# Mutating an antibody Fv against an Entamoeba Ras family protein

The surface this antibody covered on its target, a Ras family protein from Entamoeba, was mostly helices and loops, with a little strand. It carried many aspartates and glutamates, interspersed with tyrosines and other hydrophobic side chains. Every structure and outcome here was computed rather than measured, with effects judged by comparing predicted interfaces.

Target: MPDEKTYLLRSKLVGYTDSYDLYELFTGKLIPESQGCDYENFEFLIFDRKIICQVNATLHIEQCISNPSSIRGFQILFCIYDVNDKESIQFLKVQIPFIHQKCQLTKIVVIGITDGSESSVVTEQDIIEMTLNYKFYHLKLNANDNKKEMLQKYCLGYLLQNDSEFKVFYDTHIQEVNKSYGGLKSIEPHKRSKVKSCVIV

Starting antibody: VH: EVKLEESGAELVRPGASVTLSCAASGYGSTSSRIHWVKQPPVGGLEWIGTLIKTFRSTAYNQNFKGRATLTADKSSSTAYMELRSLTSEDSAVYYCTRRLYHPGPGGSGGVMGYWGQGTSVTVSS VL: DIQMTQSPSSLSASLGGKVTITCQSSQDVRELNGWYQHKPGKGPRLLIHYTSYRAPDIPSRFSGSGSGRDYSFSISNLEPEDTATYYCLQRRQRPWTFGAGTKLELK

The two are predicted to dock like this:
């Protein structure tokens, strides 16, 4: 059973498309027509702690440039580009500097959406240019991939970096798990593969 | 500047299918987002559907669900719309349209700013 | 579906004058996606997007305003080339819907 402690993380989808497309891509649901809720909750257990990642759609993409209050209060921004749409990454090149300047506590995760093909109009140089002056994580994700595992990864990373109570809990629990396996290497289900082309500055 | 060139006029019989094409050139011509709009001889504009190729996302107006199929080539420079089971009510001018990028307040998300010249489809018995 | 009620359906106006066209949505759309000009034989032309922002190269005599369910579009200093049909568009909710159009004729 999950324990009593629940961690709520608020995240927001930011990208060069309207909120309708981003919301549907990440949730598999259309934005409700009335009484609209423009977010979806994803629930995870990390050991016995419950984590809720609230994924919010962006209703007005341009607000991130001109109004940092539209992103204040979010722990994670998922900034989306389309590997086959050069304007989508040009948009992020404009947005990310303002986000870094105005919301330094917010974690930025840049995601390039692929369709599984090898072709891409977004080049390595585009990624390099975006990373030169800013700290963010970068990955590519197939449009059909399950987003829950990706969300869990970045929610865990955020909590470990920014919540000391959670970090102590996590480190203690990992130590106990390692003792239970009698010296075997951790059986954590996955080693994090390399984050592609991310330059931490 | 994106320029959109649509295929030529079509005269078809009821019950047939038609495939219209829309070729993009210029900066941004490989954008994966393509919209289609109908203009009947009388009446206003009607959104048919939207393709976002990379997201593998298609959305259709319910009035065209099951009869319209939106596709694009690998580069997304040429988009296609197949319309099936045609009736006289499908006689119209059909436009393809793509997103206009406009930096600054108001942004360009979802804005249909580039339009083709239109393809006339006439369905007659 | 969100219905867009556009008014008037047609109007005549004098050169150099001003006209105002309205759209009312059946529910709150937060921002009107755009106003379009359409002339026979051509594709629609975007004039205003997100309620009030002019598209590139659109003269300042075109303007838009509104919020919620009520939106307005105005043309001042009317010129002969302004003879056209004008449409509003909402994209808050699928299906995206246009107003029925307003035919403007200059006399």
């Amino acid at each position: 059973m999950p324990d009593e402690k629940t961690y709520l993380l608020r995240s927001k989808l930011v990208g060069y498309t309207d909120s309708y497309d981003l919301y549907e891509l990440f949730t598999g649901k259309l934005i409700p027509e009335s009484q609209g809720c423009d977010y979806e909750n994803f629930e995870f257990l990390i050991f016995d702690r419950k984590i809720i990642c609230q994924v919010n759609a962006t209703l007005h993409i341009e607000q991130c440039i001109s109004n940092p209050s539209s992103i204040r209060g979010f722990q994670i921004l998922f900034c989306i580009y389309d590997v086959n749409d050069k304007e989508s990454i040009q948009f992020l090149k404009v947005q990310i500097p303002f986000i870094h300047q105005k919301c330094q506590l917010t974690k930025i995760v840049v995601i390039g959406i692929t369709d599984g093909s090898e072709s891409s109009v977004v080049t390595e140089q585009d990624i390099i240019e975006m990373t030169l002056n800013y700290k963010f994580y970068h990955l590519k994700l197939n449009a059909n991939d399950n987003k829950k595992e990706m969300l869990q990864k970045y929610c865990l990373g955020y909590l470990l970096q920014n919540d000391s109570e959670f970090k102590v809990f996590y480190d203690t629990h990992i130590q106990e798990v390692n003792k239970s396996y009698g010296g075997l290497k951790s059986i954590e289900p996955h080693k994090r593969s390399k984050v592609k082309s991310c330059v931490i500055v | 500047e994106v320029k959109l060139e649509e295929s030529g006029a079509e005269l078809v019989r009821p019950g047939a299918s038609v495939t219209l094409s829309c070729a993009a050139s210029g900066y941004g011509s490989t954008s994966s987002r393509i919209h289609w709009v109908k203009q009947p001889p009388v009446g206003g504009l009607e959104w048919i559907g939207t393709l976002i190729k990379t997201f593998r996302s298609t959305a259709y107006n319910q009035n065209f669900k099951g009869r319209a199929t939106l596709t694009a080539d690998k580069s997304s420079s040429t988009a296609y719309m197949e319309l099936r089971s045609l009736t006289s009510e499908d006689s119209a001018v059909y436009y393809c349209t793509r997103r206009l990028y406009h930096p600054g307040p108001g942004g360009s998300g979802g804005v249909m700013g580039y339009w083709g010249q239109g393809t006339s489809v006439t369905v007659s018995s | 579906d969100i219905q867009m009620t556009q008014s008037p359906s047609s109007l005549s106006a004098s050169l150099g004058g001003k006209v105002t066209i309205t759209c009312q949505s059946s529910q709150d759309v937060r921002e009107l996606n755009g106003w379009y000009q359409h002339k026979p034989g051509k594709g629609p032309r975007l004039l205003i997007h997100y309620t009030s922002y002019r598209a590139p190269d659109i003269p300042s005599r075109f303007s838009g305003s509104g919020s919620g369910r009520d939106y307005s579009f105005s043309i001042s200093n009317l010129e002969p080339e302004d003879t056209a049909t004008y449409y509003c568009l909402q994209r808050r909710q699928r299906p995206w819907t246009f107003g029925a159009g307003t035919k403007l004729e200059l006399k």

Numbering runs sequentially along each chain. All mutations were in the antibody, and three-letter residues without a chain label belong to the target. "The template" means the best design at the time.

## Heavy-chain G106Y

Heavy-chain Gly106, in CDR-H3, only grazed Glu62. The G106Y variant brought no predicted gain and no loss, so the template stayed. The tyrosine merely brushed Gln63, apparently finding little use for its ring.

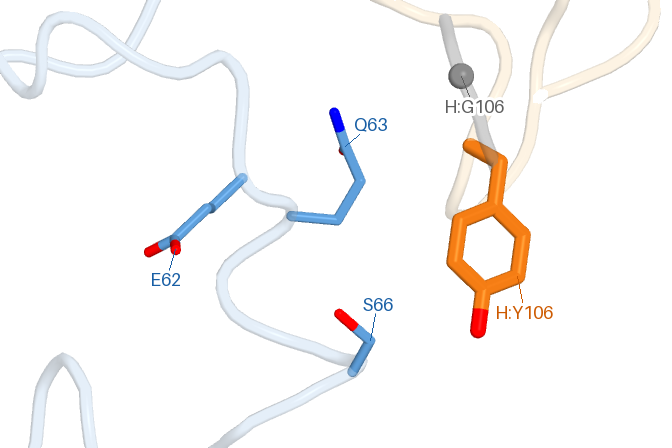
Heavy-chain G106Y near Glu62, Gln63 and Ser66, with the old side chain gray, the new one orange and target residues blue. In every panel, a dashed line is a polar contact in that particular model; the text counts only contacts that most of the models share.

## Heavy-chain Y101D/G106F with light-chain Y53R

In CDR-H3, heavy-chain Tyr101 rested against Tyr16 and Glu87, and heavy-chain Gly106 skimmed Glu62. Light-chain Tyr53, in CDR-L2, had no lasting contact. If I had to sum up the prediction in a word, it'd be worse.

The phenylalanine lay against Glu62, the arginine found no partner, and the aspartate kept only faint contacts. Replacing a ring with a negative charge beside Glu87 was a plausible cause, though it was never tested alone.

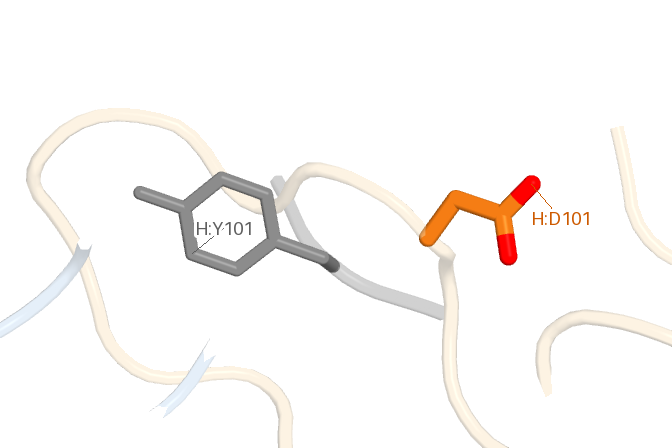
Heavy-chain Y101D, with the old binder laid onto the new pose and no target residue near enough to draw.

## Heavy-chain T54V

Heavy-chain Thr54, in CDR-H2, hydrogen-bonded to Asp82 and Asn84 while nestling against Asp82, Ile113 and Thr114. Relative to the template, T54V greatly weakened the predicted association.

The antibody could no longer be placed reliably. Valine is nearly threonine's shape, with a methyl replacing the hydroxyl, which pointed to those hydrogen bonds as an anchor.

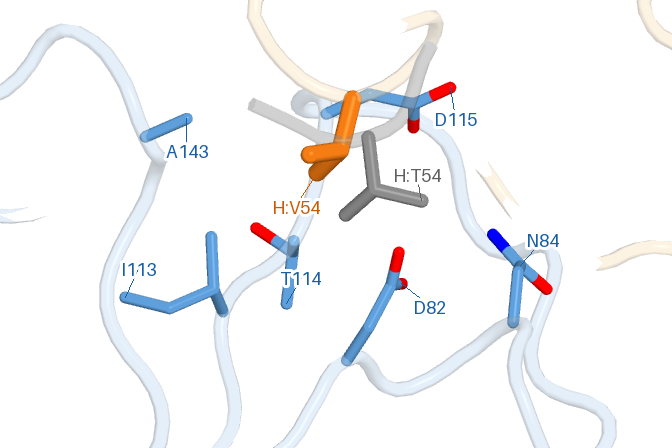
Heavy-chain T54V among Asp82, Asn84, Ile113 and Thr114.

## Heavy-chain T54K/R99I

This mutant replaced the same threonine along with heavy-chain Arg99 in CDR-H3, which formed a salt bridge with Asp85, leaned on Tyr16 and hydrogen-bonded to its backbone. Next to the template, the variant was predicted to bind far worse.

No trustworthy pose emerged. Lysine may have been too long for the threonine's site despite its complementary charge, and isoleucine could not replace the arginine's polar contacts.

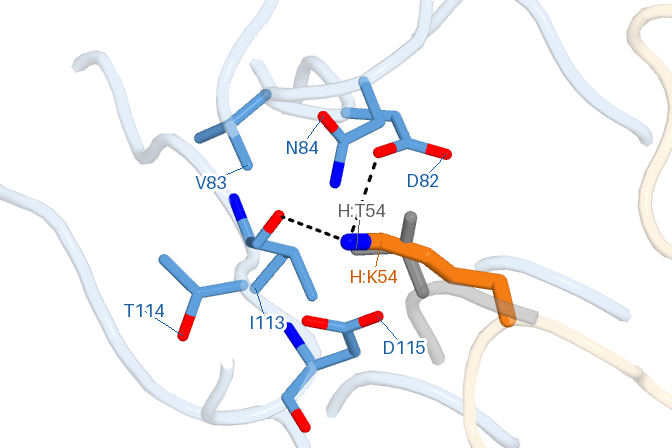
Heavy-chain T54K beside Asp82, Asn84, Ile113 and Asp115.

## Heavy-chain K53M/Y101F/G107H

Heavy-chain Lys53 and heavy-chain Gly107 made glancing contact with Asp115 and Glu62, respectively, while heavy-chain Tyr101 lay against Tyr16 and Glu87. With these mutations, the modelled hold was neither tighter nor looser, and none was kept.

Phenylalanine preserved both ring contacts, suggesting that the tyrosine hydroxyl was dispensable. The methionine had no stable partner, and the histidine only brushed Glu62 and Phe91.

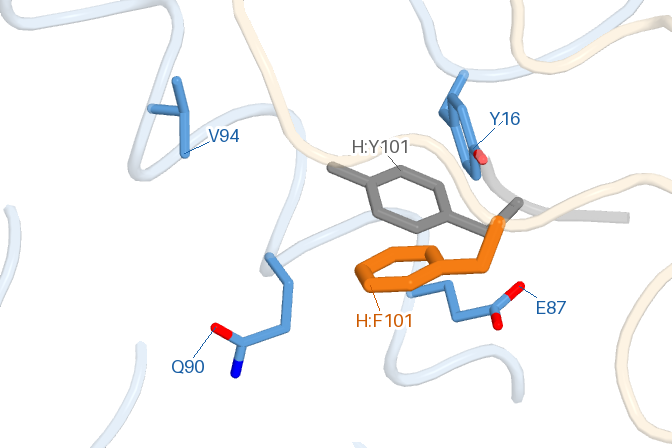
Heavy-chain Y101F with Tyr16, Glu87, Gln90 and Val94.

## Heavy-chain T54M/G106Y with light-chain Q93G

Heavy-chain Thr54 bonded to Asp82 and Asn84, and heavy-chain Gly106 grazed Glu62. Light-chain Gln93, in CDR-L3, lay against Glu33 and hydrogen-bonded to its backbone. This variant was one to drop, with far worse predicted binding.

Its pose was too uncertain to read. Since G106Y alone had been neutral and T54V very damaging, I suspected the missing threonine most.

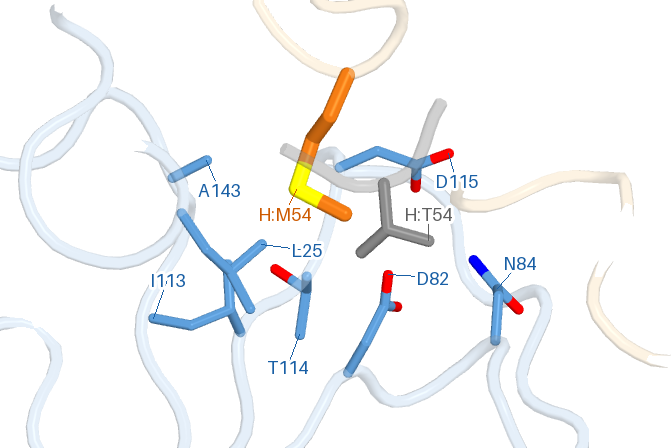
Heavy-chain T54M near Leu25, Asp82, Asn84 and Ile113.

## Heavy-chain S31G/Y101W

Heavy-chain Ser31, in CDR-H1, hydrogen-bonded to Asp85, and heavy-chain Tyr101 touched Tyr16 and Glu87. In a word, the predicted effect was neutral, and the template stood.

Tryptophan kept those ring contacts, reached Gln90 and Phe91, and bonded to Tyr16 through its own backbone. However, glycine gave up the Asp85 bond, and light-chain Gln93 lost its grip on Glu33. Gains and losses may have cancelled.

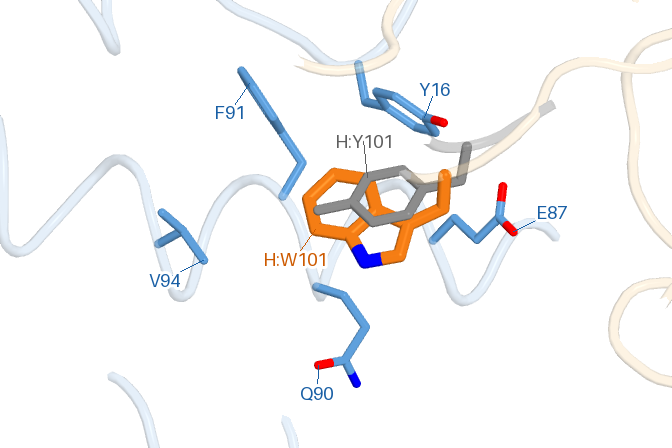
Heavy-chain Y101W with Tyr16, Glu87, Gln90 and Phe91.

## Heavy-chain T54I/Y101W with light-chain R94D

Heavy-chain Thr54 held Asp82 and Asn84, and heavy-chain Tyr101 met Tyr16 and Glu87. Light-chain Arg94, in CDR-L3, lay on Tyr20 and formed salt bridges with Asp21 and Glu24. The effect of changing all three was a far looser predicted hold.

No dependable pose resulted. Isoleucine lacked the threonine hydroxyl, and the new aspartate would probably have been repelled by Asp21 and Glu24. Either could have contributed.

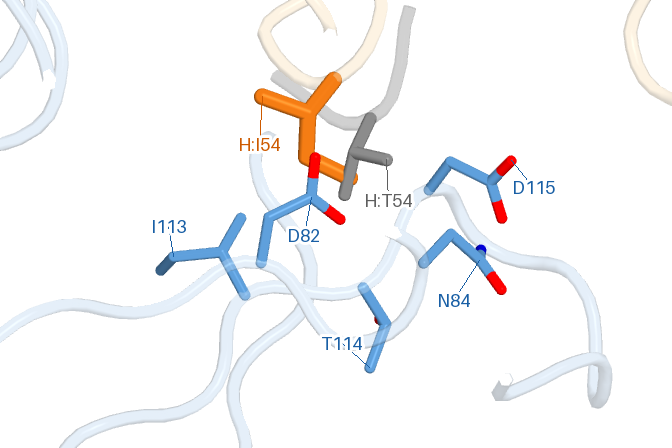
Heavy-chain T54I beside Asp82, Asn84, Ile113 and Thr114.

## Heavy-chain S31L

Heavy-chain Ser31, the hydrogen-bond partner of Asp85, was now mutated alone. Relative to the template, S31L strengthened the predicted association, and this mutant became the template.

The leucine itself made no persistent contact. Elsewhere, heavy-chain Arg98 gained a salt bridge with Glu87, the backbone of heavy-chain His102 bonded to Tyr16, and light-chain Arg92 bonded to Tyr20, while hydrogen bonds to Asp82 and Glu33 were lost. The benefit was probably indirect, perhaps from a resettling of the loops.

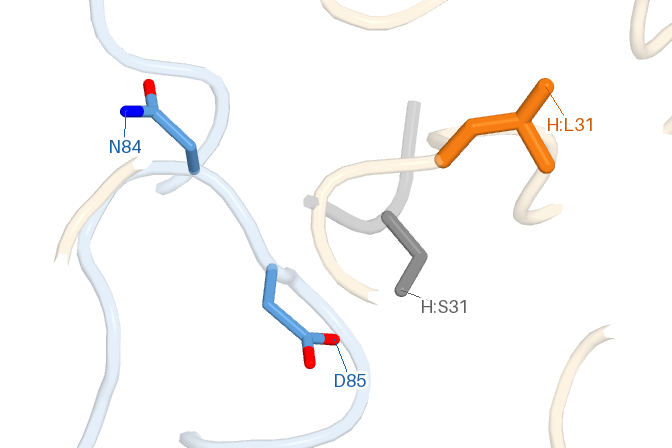
Heavy-chain S31L near Asn84 and Asp85.

## Light-chain Q93R/W96R

In this template, light-chain Gln93 hardly reached Glu33, and light-chain Trp96 only skimmed Asp18. Next to the template, the Q93R/W96R variant was predicted to bind better, and both mutations were carried forward.

Light-chain Arg93 formed a salt bridge with Asp38, and light-chain Arg96 formed one with Asp18. Positive charge in CDR-L3 appeared to suit this acidic patch, though neither arginine could be credited separately.

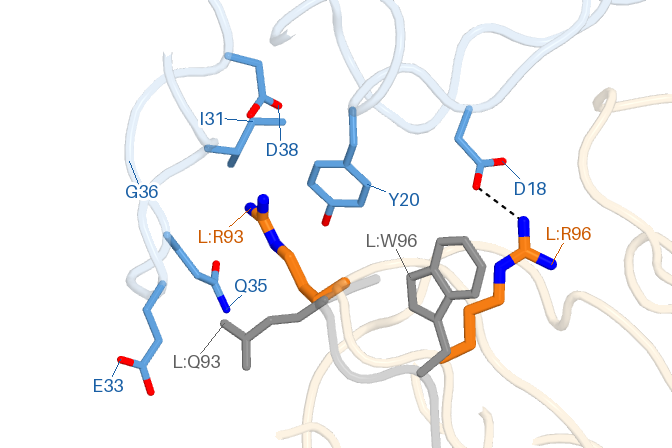
Light-chain Q93R/W96R with Asp18, Tyr20, Glu33 and Asp38.

## Heavy-chain T30I/S108N with light-chain R91P

Heavy-chain Thr30 lightly touched Asn84 and Val121, as heavy-chain Ser108 did Tyr16 and Thr17. Light-chain Arg91 held a salt bridge with Asp18. This variant was a drop, expected to bind worse.

Isoleucine settled against Val121 and asparagine made only faint contacts. Proline lost the Asp18 bridge, and heavy-chain Arg99 lost one it had acquired with Glu87. Those charge pairs probably outweighed the gains, which included a bridge from light-chain Arg30 to Asp38.

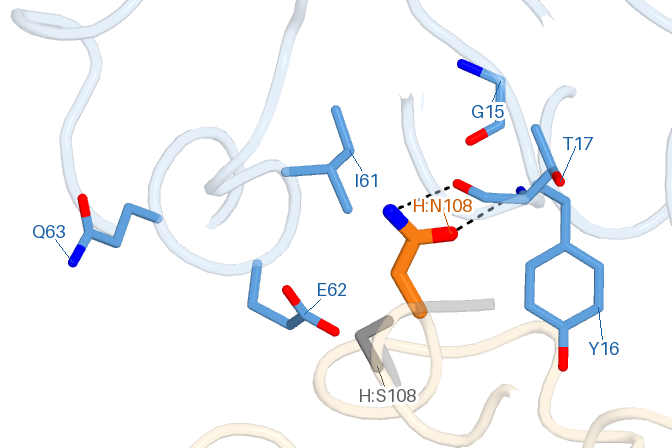
Heavy-chain S108N near Tyr16, Thr17, Ile61 and Glu62.

## Light-chain R92H/R93Q/R96W

Light-chain Arg92 rested on Leu59, while light-chain Arg93 and light-chain Arg96 paired with Asp38 and Asp18. My one-word summary of the prediction would be worse, and by a large margin.

Both salt bridges vanished, the histidine made only marginal contacts, and CDR-H3 lost hydrogen bonds to Tyr16. Stripping positive charge from CDR-L3 was the likely cause, consistent with the earlier gain from Q93R/W96R.

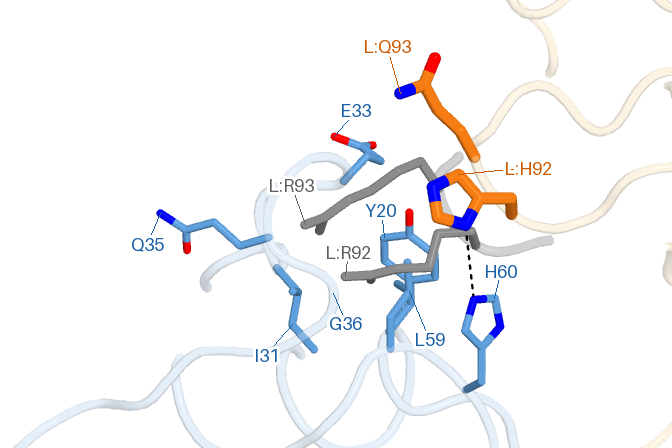
Light-chain R92H/R93Q with Tyr20, Glu33, Leu59 and His60.

## Heavy-chain G109W

Heavy-chain Gly109, in CDR-H3, sat just within reach of Tyr16 and Thr17. Changing it to tryptophan made the computed hold looser.

The indole pressed against Tyr16, Thr17, Ile61 and Phe91, but heavy-chain Arg99 lost its bond to the Tyr16 backbone and heavy-chain Tyr101 came off Gln90. The added bulk may have displaced its neighbours, or the loop may have needed glycine's flexibility.

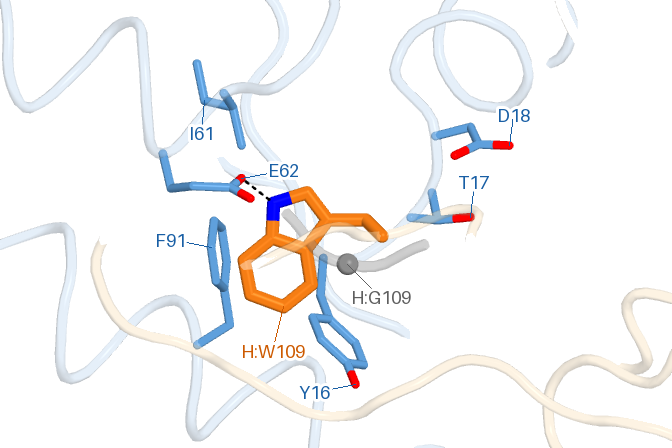
Heavy-chain G109W among Tyr16, Thr17, Ile61 and Phe91.

## Heavy-chain G107Y with light-chain Y50R/R94H

Heavy-chain Gly107 had no regular partner, and light-chain Tyr50, in CDR-L2, grazed Glu62. Light-chain Arg94 engaged Tyr20, Asp21 and Glu24. Relative to the template, these mutations weakened the modelled association.

The new arginine met His60 and paired with Glu62, while the new tyrosine touched the target only lightly. The histidine made no consistent contact, so the Glu62 bridge apparently failed to compensate for those lost at Asp21 and Glu24.

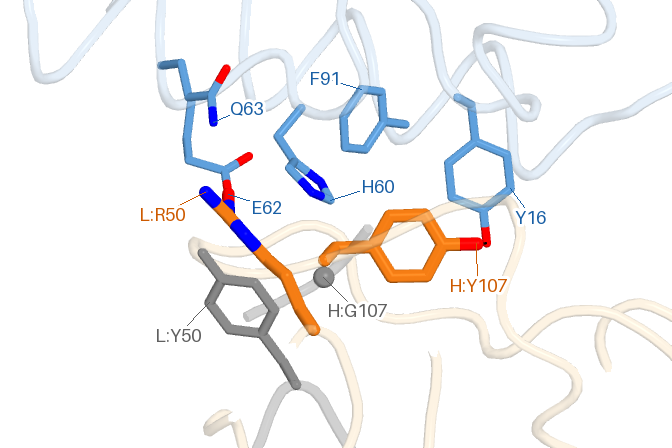
Light-chain Y50R and heavy-chain G107Y with Tyr16, His60, Glu62 and Phe91.

## Heavy-chain R33Q/G106Y with light-chain R92S

Heavy-chain Arg33, in CDR-H1, lay against Thr17 and hydrogen-bonded to it. Heavy-chain Gly106 had no lasting contact, and light-chain Arg92 leaned on Leu59. Next to the template, this variant was predicted to bind better, and it became the template.

Glutamine kept the Thr17 bond, while the tyrosine and serine made only light contacts. The pose shifted: heavy-chain Phe55 gained Tyr16 and Thr17, light-chain Arg30 bonded to the Thr58 backbone, and CDR-H3 gave up some hold on Tyr16. Shortening the arginines may have let the antibody reseat, but the contacts did not single out a cause.

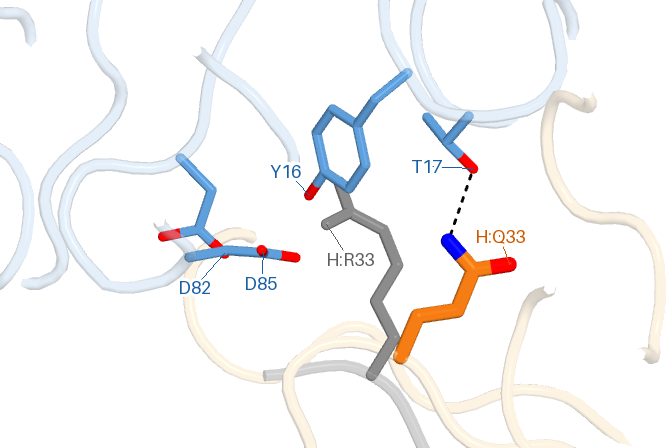
Heavy-chain R33Q with Tyr16, Thr17, Asp82 and Asp85.

## Heavy-chain P103L

Heavy-chain Pro103, in CDR-H3, had no stable contact with the target. The P103L variant gave no predicted gain or loss and was not kept. Leucine reached Gln90 and Val94, and the contacts did not explain why that brought no benefit.

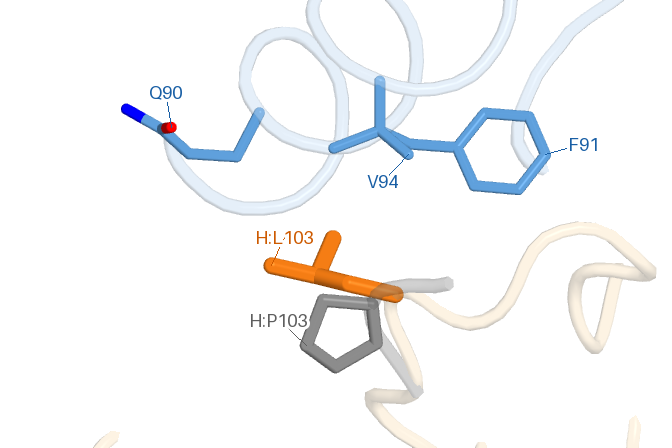
Heavy-chain P103L near Gln90, Phe91 and Val94.

## Heavy-chain S31L/R33Q/G106Y with light-chain R92S/Q93R/W96R

The best design carried these six mutations. It was predicted to bind far better than the starting antibody, with a confidently modelled interface.

Final antibody: VH: EVKLEESGAELVRPGASVTLSCAASGYGSTLSQIHWVKQPPVGGLEWIGTLIKTFRSTAYNQNFKGRATLTADKSSSTAYMELRSLTSEDSAVYYCTRRLYHPGPYGSGGVMGYWGQGTSVTVSS VL: DIQMTQSPSSLSASLGGKVTITCQSSQDVRELNGWYQHKPGKGPRLLIHYTSYRAPDIPSRFSGSGSGRDYSFSISNLEPEDTATYYCLQRSRRPRTFGAGTKLELK

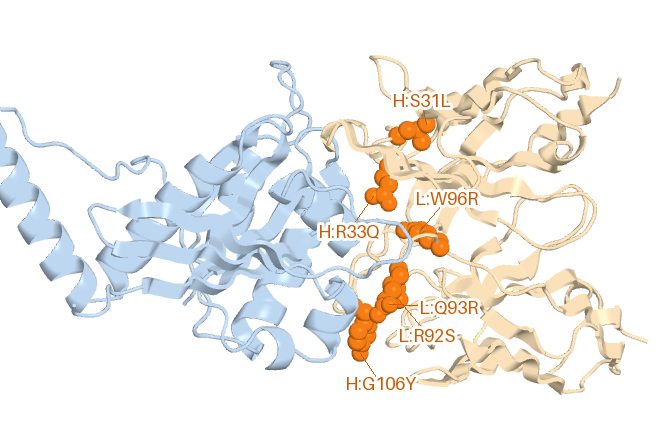
The whole final complex, with the target pale blue, the binder pale orange and side chains that differ from the start as orange spheres.

## What the predictions favored

The clearest preference was for heavy-chain Thr54, whose small hydroxyl-bearing side chain met Asp82 and Asn84. Every mutant that replaced it fared far worse, although only valine was tested alone. Beside it, heavy-chain Phe55 covered the hydrophobic Leu22, Leu25 and Ile113.

The predictions also favored arginines facing acids. In the final model, light-chain Arg91 paired with Asp18 and Glu62, light-chain Arg94 with Asp21 and Glu24, and light-chain Arg96 with Asp18. Heavy-chain Arg98 paired with Glu87, and heavy-chain Arg99 with Asp85 and Glu87. Placement seemed to matter more than total charge, since an improved mutant shed two arginines that had no salt bridges in its template.

Heavy-chain position 101 tolerated tyrosine, phenylalanine or tryptophan, and heavy-chain position 31 did best with leucine, apparently indirectly. The predictions argued against an acid at heavy-chain 101, tryptophan at heavy-chain 109, and counting on extra CDR-H3 bulk alone. Above all, they favored keeping the threonine's hydrogen bonds and the CDR-L3 salt bridges.